# Designing an antibody Fv against Clostridium acylphosphatase

The target is an acylphosphatase from Clostridium, a small enzyme that hydrolyses acyl phosphates.

Target sequence: MYRIKVLINGHVQGVGFRYFVCSLASKFNLTGFVKNLDNGDVYLEAQGSKENLEEFTILLKEGNRFSTVLGVDIDKTDIIPSEHKFKMKY

Starting Fv: VH: QVQLVQSGAEVKKPGASVKVSCKAFGYTFTRSFIHWVRQAPGQGLEWVGWIYVLFGRTNYAQKFQGRVTMTRDTSISTAYMELSRLRSDDTAVYYCARQPFSLDFSIIWGQGTMVTVSS VL: DIQMTQSPSSVSASVGDRVTIACRASESINNGLNWYQQRPGKAPQLLIYAASNLQSGVPSRFSGSGSGTDFTLTINSLQPEDFATYYCQQDFGNPTTFGGGTKLEIK

In silico complex, binder last:
Amino acid sequence: MYRIKVLINGHVQGVGFRYFVCSLASKFNLTGFVKNLDNGDVYLEAQGSKENLEEFTILLKEGNRFSTVLGVDIDKTDIIPSEHKFKMKY
Amino acid sequence: QVQLVQSGAEVKKPGASVKVSCKAFGYTFTRSFIHWVRQAPGQGLEWVGWIYVLFGRTNYAQKFQGRVTMTRDTSISTAYMELSRLRSDDTAVYYCARQPFSLDFSIIWGQGTMVTVSS
Amino acid sequence: DIQMTQSPSSVSASVGDRVTIACRASESINNGLNWYQQRPGKAPQLLIYAASNLQSGVPSRFSGSGSGTDFTLTINSLQPEDFATYYCQQDFGNPTTFGGGTKLEIK
Repeated sequence: MYRIKVLINGHVQGVGFRYFVCSLASKFNLTGFVKNLDNGDVYLEAQGSKENLEEFTILLKEGNRFSTVLGVDIDKTDIIPSEHKFKMKY
Repeated sequence: QVQLVQSGAEVKKPGASVKVSCKAFGYTFTRSFIHWVRQAPGQGLEWVGWIYVLFGRTNYAQKFQGRVTMTRDTSISTAYMELSRLRSDDTAVYYCARQPFSLDFSIIWGQGTMVTVSS
Repeated sequence: DIQMTQSPSSVSASVGDRVTIACRASESINNGLNWYQQRPGKAPQLLIYAASNLQSGVPSRFSGSGSGTDFTLTINSLQPEDFATYYCQQDFGNPTTFGGGTKLEIK
């Protein structure tokens, strides 16, 4: 059980990217959240197995049809044991 | 042109196994999921599972756990679904369907493979 | 699993009619809903993706609407070739799930 924090830059807001992240998290049984930042970046935290997180990040770097992912910064962080969902935050 | 071409119809006895193939054309095979969906005669669509082609990782519907195996051979751009311990209610058309990594792209379906299980 | 409830299970209509088919998800799927047409003996064919986007080559008499849990496929000015079974499918959650289908019969 690992938790990562991810900062995503590029053309990633206003293109359905947060919905794409939520759908990926469902595929890989992850908990956490995703939100837009004021500077145009997307920030997310995701928690799950090491294997699921690695596969999830590969697809994050691809992005959805209308996005352009230019950079993905990933750091490990502490797990949140009581987390049961992946949420879109506003 | 993107397409999926499946192996031909199969007739099997109860207790046997079947392996259906799905060959991909016109796109990067490893950068997709392949879903398997079946349809019994006169019935609706039932999801069997997916394979994450790049790594070969699989996700199966609970109903099929322990009886289904999904694999791929990236050298020939082909996905496989094997269903074991067949019974008469496994009689169905089995489809493969491509889902691209973007997940918001349209799904392309193979033509279907009829599997008939009868004694 | 996200359950998809499709209604009606069948409908009879005449050429030129407007037909509406409904699909309801057991929880929000945002716009992650596709509509398929399946003719007898054929694989399903995509009509509408992401709730409202018309797939290339699909006639403009087909349209989709809705978001969240409630979705509608509409066929304006029904044609003889529209005789088929229609399915909704959510591709937002894992696993993907299908509605029970709507058989469209032309009077």

The site is mostly helical, with one stretch running from Y19 to F28 and another carrying the acidic E51, E55 and E62 beside the hydrophobic I58 and L59. Loop residues G63, N64 and R65 and strand residue M88 complete it.

Binder residues carry the prefix VH or VL, and unprefixed residues belong to the target. Numbering is sequential along each chain and follows no antibody scheme. All structures and binding effects here are computed, and none has been measured. Each trial builds on the working design, the best so far, beginning with the starting Fv.

## 1. VH R31K and VH Y52H

VH R31 forms a salt bridge with E62, and VH Y52 rests against F28 and E55. Replacing them with lysine and histidine is predicted to impair binding greatly, so the starting Fv stays. The variant cannot be placed reliably on the target. Histidine may cover less surface than tyrosine, but the two changes cannot be judged separately.

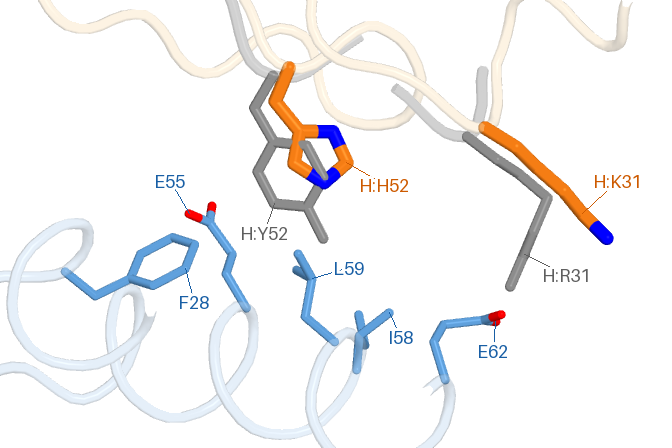
VH Y52H and VH R31K are laid onto the earlier pose near F28, E55 and E62, with old side chains gray, new ones orange and target residues blue. In every panel, a dashed line is a polar contact in that particular model; the description keeps to bonds found in a majority of the models.

## 2. VH F101W

VH F101, in CDR-H3, lies against L59 and E62. With tryptophan there, the modelled interface improves markedly, and the change enters the working design.

VH W101 keeps the E62 contact and hydrogen-bonds to the backbone of G63. Elsewhere, VH R57 reaches F28 and VL D91 gains a backbone hydrogen bond to S23, while VH F33 leaves L59 and VH Y52 leaves F28 and E55. The larger ring and its NH donor, which phenylalanine lacks, probably account for the gain.

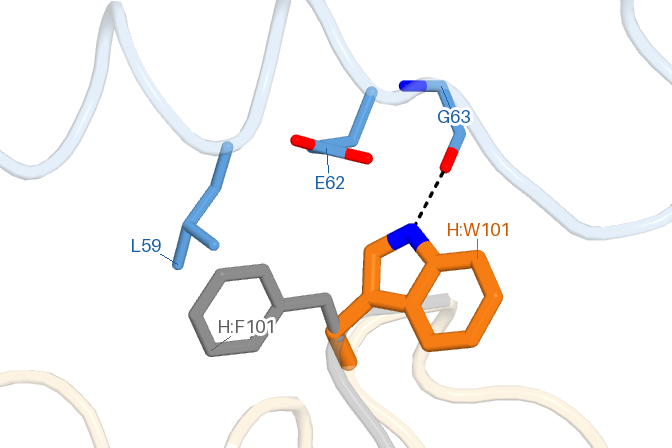
VH F101W is shown with L59, E62 and G63.

## 3. VH L103P and VL F92N

VH L103 sits among F20, S23, L24 and K27. VL F92, in CDR-L3, touches Y19 and C22 and makes a backbone hydrogen bond to S23. The pair of changes is predicted to weaken binding and is dropped.

VH P103 contacts only Y19 and F20, while VL N92 gives up the aromatic packing and bonds through the backbone to S26. Thinner hydrophobic coverage of this helix is a likely cause, and either change could contribute.

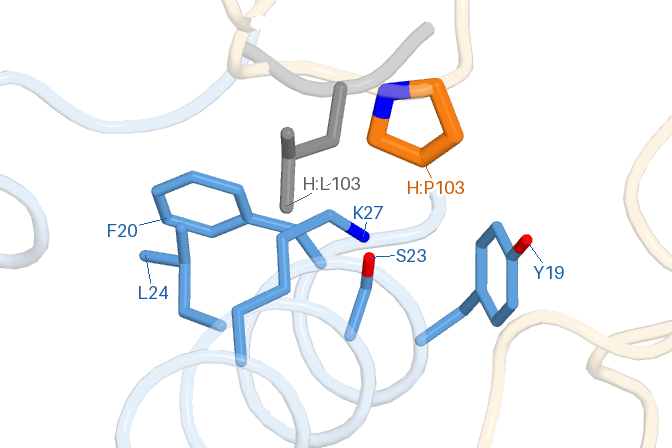
VH L103P is shown beside Y19, F20, S23, L24 and K27.

## 4. VH R31N, VH F55Y and VH R57Y

VH R31 pairs with E62. In CDR-H2, VH F55 lies against E55 and I58, and VH R57 touches F28, hydrogen-bonds to N52 and forms a salt bridge with E55. The modelled interaction gets much weaker, leaving the working design as it is. No dependable pose emerges, though removing two positive charges opposite an acidic helix is a plausible cost.

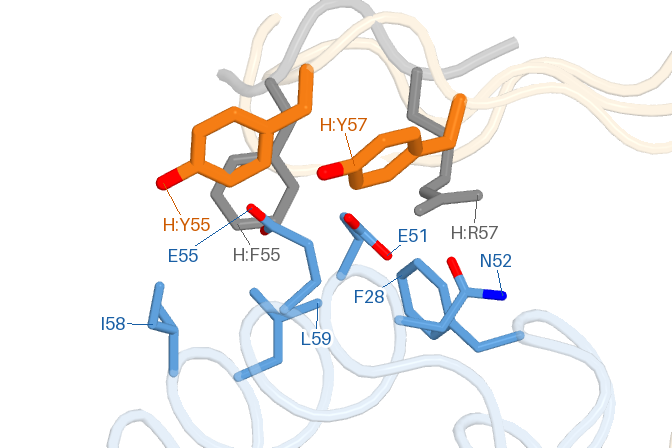
VH R57Y and VH F55Y are shown near F28, N52, E55 and I58.

## 5. VH W101F, VH L103P and VL G93V

VH W101 engages E62 and G63, VH L103 covers F20, S23, L24 and K27, and VL G93 grazes S26. Together the changes are predicted to be very harmful, and none is kept. The new contacts are too uncertain to read. Undoing the tryptophan of trial 2 probably contributes, while the valine's own effect is unknown.

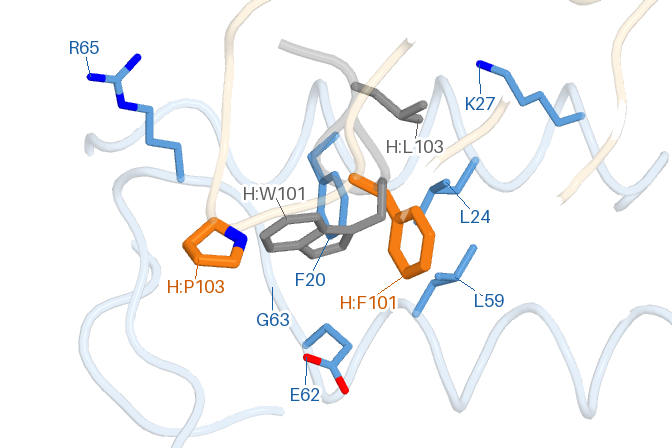
VH W101F and VH L103P are shown with F20, L24, K27, E62 and G63.

## 6. VH R57N and VH S102W

VH R57 contacts F28, N52 and E55, and VH S102 sits against N64 and R65. The modelled interface deteriorates sharply, and the variant is set aside. Without a trustworthy pose, the reason is conjecture: asparagine lacks arginine's reach and charge, and tryptophan may be too bulky beside the target loop.

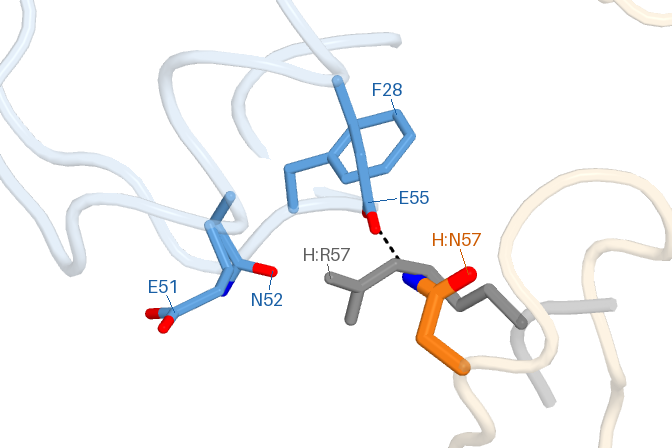
VH R57N is shown near F28, E51, N52 and E55.

## 7. VH W101F, VH F105S and VL F92G

VH W101 meets E62 and G63, VH F105 leans on R65, and VL F92 covers Y19 and C22. These changes are predicted to impair binding and are not carried forward.

VH F101 touches L59 without the G63 bond, VH S105 hydrogen-bonds to R65, and VL G92 makes a backbone bond to S26 in place of S23. VH Y52 regains F28 and E55, but that apparently does not make up for shrinking three aromatic side chains.

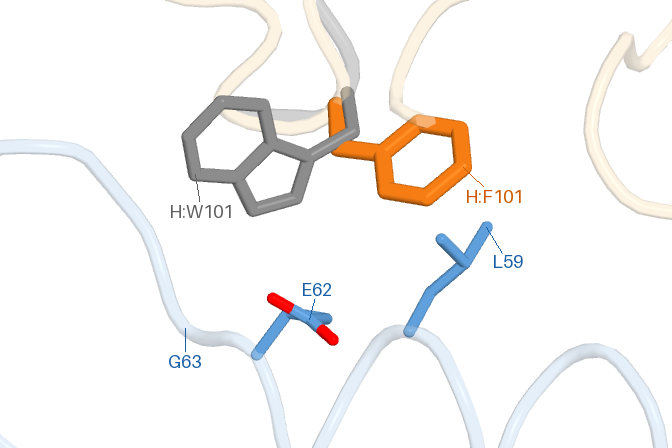
VH W101F is shown with L59, E62 and G63.

## 8. VH R31K, VL F92A and VL N94L

VH R31 pairs with E62, and VL F92 contacts Y19, C22 and S23. VL N94 lies against S26 and K27, with a backbone hydrogen bond to S26. The combination is predicted to weaken binding severely and is rejected.

VH K31 retains the salt bridge. VL A92 loses the Y19 and C22 packing, and VL L94 reaches N29 but lacks the bond to S26. This points toward the VL changes, although neither is tested alone.

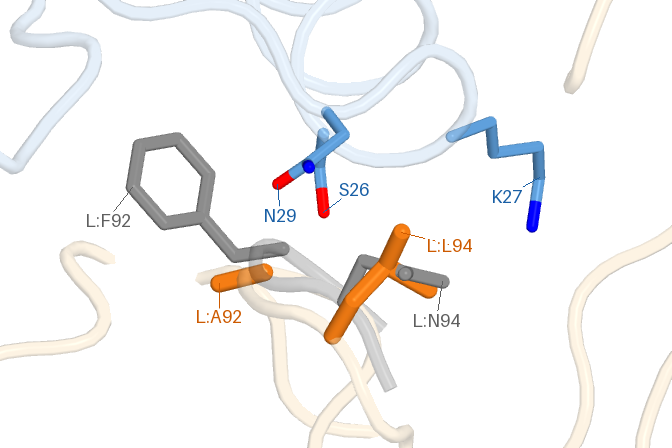
VL N94L and VL F92A are shown near S26, K27 and N29, with the old binder laid onto the new pose.

## 9. VH F105L

The ring of VH F105 rests on R65. With leucine in its place, the modelled interaction gets far weaker, so phenylalanine stays. VH L105 still touches R65, and the contacts therefore do not explain the loss. A flat aromatic face may suit arginine better, or may help shape CDR-H3.

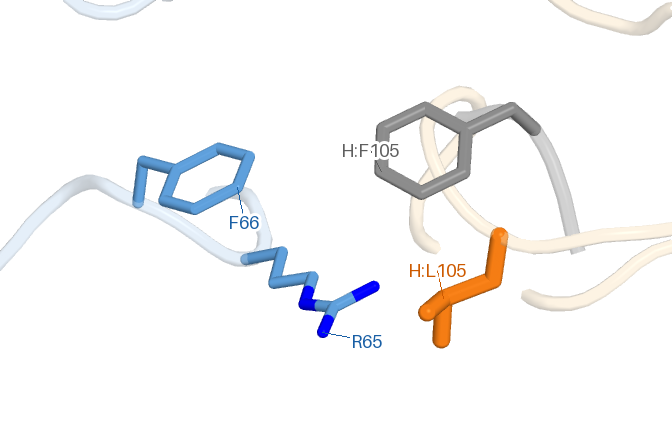
VH F105L is shown beside R65 and F66.

## 10. VH R31S and VH L103P

VH R31 bridges to E62, and VH L103 nestles among F20, S23, L24 and K27. The modelled interface deteriorates greatly, and both changes are discarded.

VH S31 has no lasting target contact, and VH P103 touches just Y19 and S23. VL D91 and VL F92 also lose their backbone bonds to S23. The missing salt bridge and the disturbed packing could both matter.

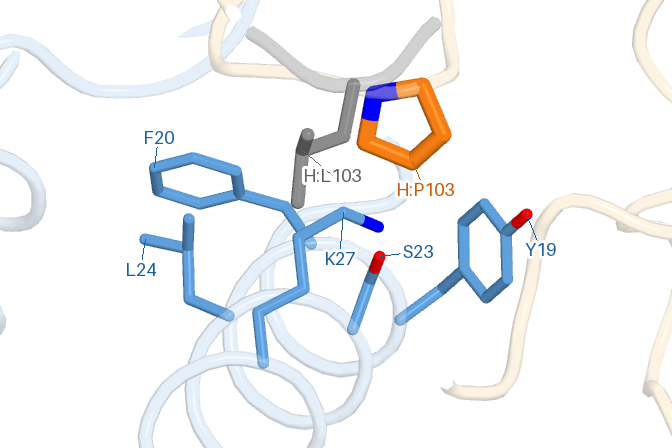
VH L103P is shown with Y19, F20, S23, L24 and K27.

## 11. VL N31M

VL N31, in CDR-L1, only brushes Y19. Methionine is predicted to strengthen binding and joins the working design. Its contact with Y19 is just as marginal, so the contacts offer no clear explanation. A flexible nonpolar side chain may simply be a better neighbour for the ring.

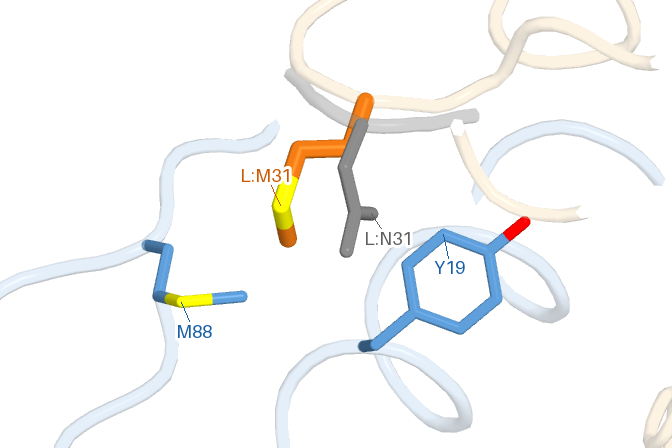
VL N31M is shown near Y19 and M88, with the old binder laid onto the new pose.

## 12. VH D104I

VH D104 lies against R65. Isoleucine here is predicted to be very harmful, and aspartate is retained.

VH I104 contacts F66 instead. VH S102 picks up R65 and VH W101 picks up F20, but VH L103 loses K27. A negative charge next to R65 may be valuable even without a modelled salt bridge, and the branched side chain may also shift the loop.

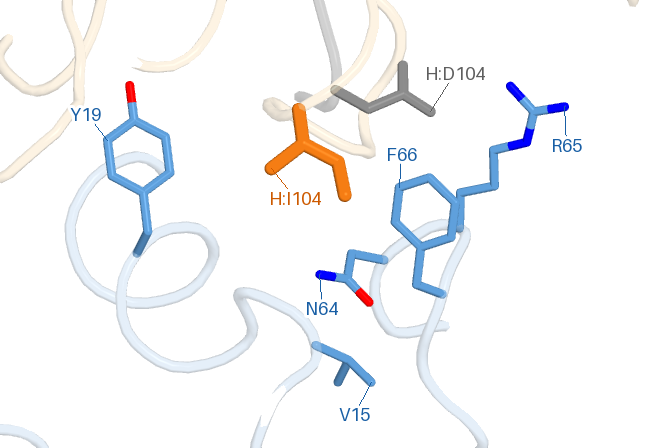
VH D104I is shown among V15, Y19, N64, R65 and F66.

## 13. VH L54R, VH F55K and VL N30M

VH L54 has no consistent target contact, VH F55 rests on E55 and I58, and VL N30 skims M88. The set is predicted to improve binding, and all three changes enter the working design.

VH R54 forms a salt bridge with E55, while VH R57 loses its bridges to E51 and E55. VH K55 stays against E55, and VL M30 settles onto M88. VH F33 gains F28 and L59, and VH Y52 gains F28. Added positive charge near the acidic helix and closer nonpolar packing are both plausible contributors, with no single change isolated.

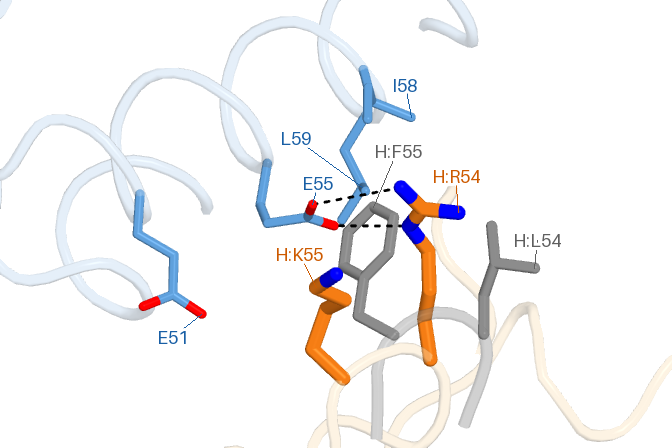
VH F55K and VH L54R are shown near E51, E55, I58 and L59.

## 14. VH Y52L, VH R54L and VH L103P

VH Y52 now contacts F28, E55 and L59 and hydrogen-bonds to E55. VH R54 pairs with E55, and VH L103 still covers F20, S23, L24 and K27. The modelled interaction gets much weaker, so the working design stands. The variant has no reliable pose, but the leucines cannot supply either polar bond to E55, and proline probably reduces packing as before.

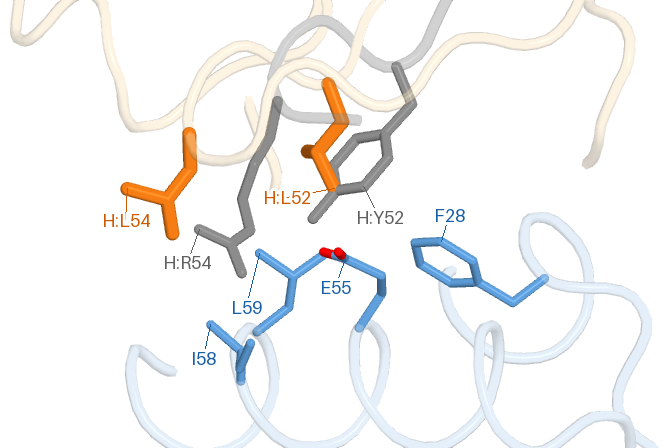
VH Y52L and VH R54L are shown with F28, E55, I58 and L59.

## 15. VH R31K and VH I107Y

VH R31 holds its salt bridge to E62, whereas VH I107, in CDR-H3, makes no persistent contact. The modelled interface improves, and both changes are adopted.

VH K31 keeps the bridge, and VH Y107 likewise has no stable partner on the target. VL M31 now packs against Y19, while VL N94 loses its backbone bond to S26. These contacts leave the source of the gain unclear. Lysine is at least tolerated here, which suggests that its companions drive the losses in trials 1 and 8.

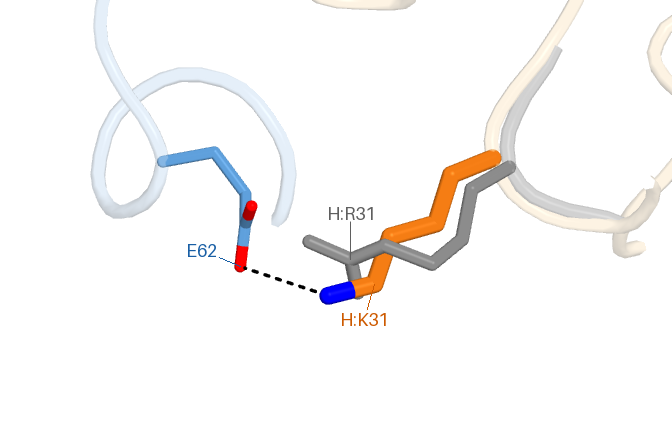
VH R31K is shown beside E62.

## 16. VL G93A

VL G93 makes only glancing contact with S26. Alanine is predicted to be harmless but brings no clear benefit, so glycine stays. VL A93 also scarcely reaches S26, and VL N94 recovers its backbone bond there. There seems to be room for a methyl group, and the restored bond appears to add little.

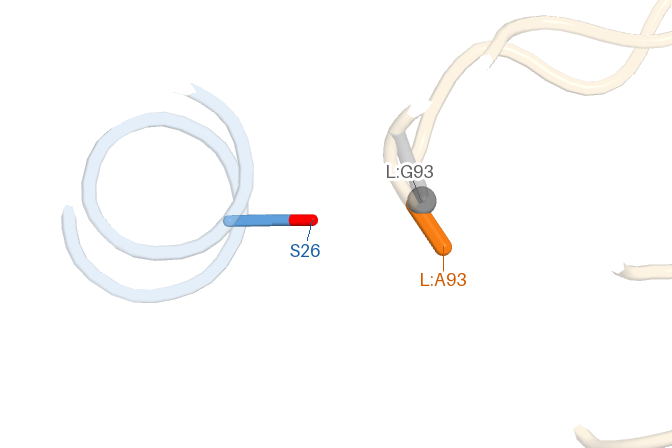
VL G93A is shown beside S26.

## The final design

The best design is the one from trial 15, which is predicted to bind far better than the starting Fv. It carries VH R31K, VH L54R, VH F55K, VH F101W, VH I107Y, VL N30M and VL N31M, and its interface is modelled with confidence.

Final sequence: VH: QVQLVQSGAEVKKPGASVKVSCKAFGYTFTKSFIHWVRQAPGQGLEWVGWIYVRKGRTNYAQKFQGRVTMTRDTSISTAYMELSRLRSDDTAVYYCARQPWSLDFSYIWGQGTMVTVSS VL: DIQMTQSPSSVSASVGDRVTIACRASESIMMGLNWYQQRPGKAPQLLIYAASNLQSGVPSRFSGSGSGTDFTLTINSLQPEDFATYYCQQDFGNPTTFGGGTKLEIK

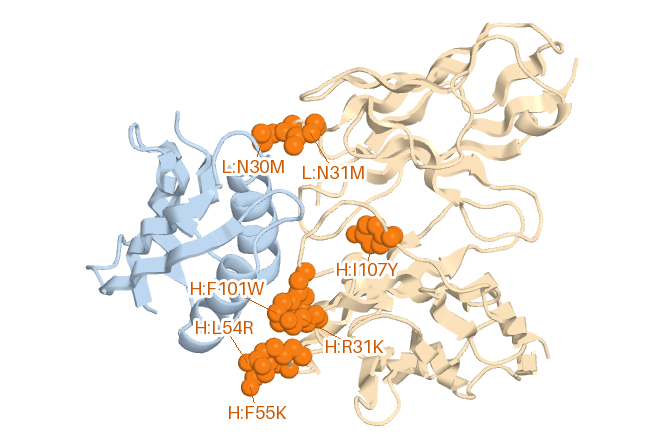
The final complex is shown with the target pale blue, the binder pale orange and the side chains that differ from the start as orange spheres.

## What this target wants from a binder

The clearest evidence concerns CDR-H3, where single changes favor VH W101 over phenylalanine, VH D104 over isoleucine and VH F105 over leucine. In the final model, VH W101 lies against I58, L59 and E62 without the earlier G63 bond, so its broad ring may matter more than that bond. VH D104 sits by R65, and VH F105 now meets Y19.

Opposite the acidic helix, the predictions favor positive side chains: lysine or arginine at VH 31 for E62, and a basic CDR-H2 in which VH R54 pairs with E55. Aromatic VH F33 and VH Y52 cover F28 and L59, with VH R57 beside K27 and F28. Along the other helix, the predictions favor hydrophobic bulk, with VH L103 on F20 and L24, VL F92 on Y19 and C22, and methionines at VL 30 and VL 31 near Y19. Apart from VL M31, these preferences rest on grouped changes or on contacts alone.

The predictions argue against removing the charge at VH 31, VH 57 or VH 104, shrinking the aromatics at VH 52, VH 101, VH 105 or VL 92, and placing proline at VH 103. Every variant with that proline is predicted to bind more weakly, although it always comes with other changes.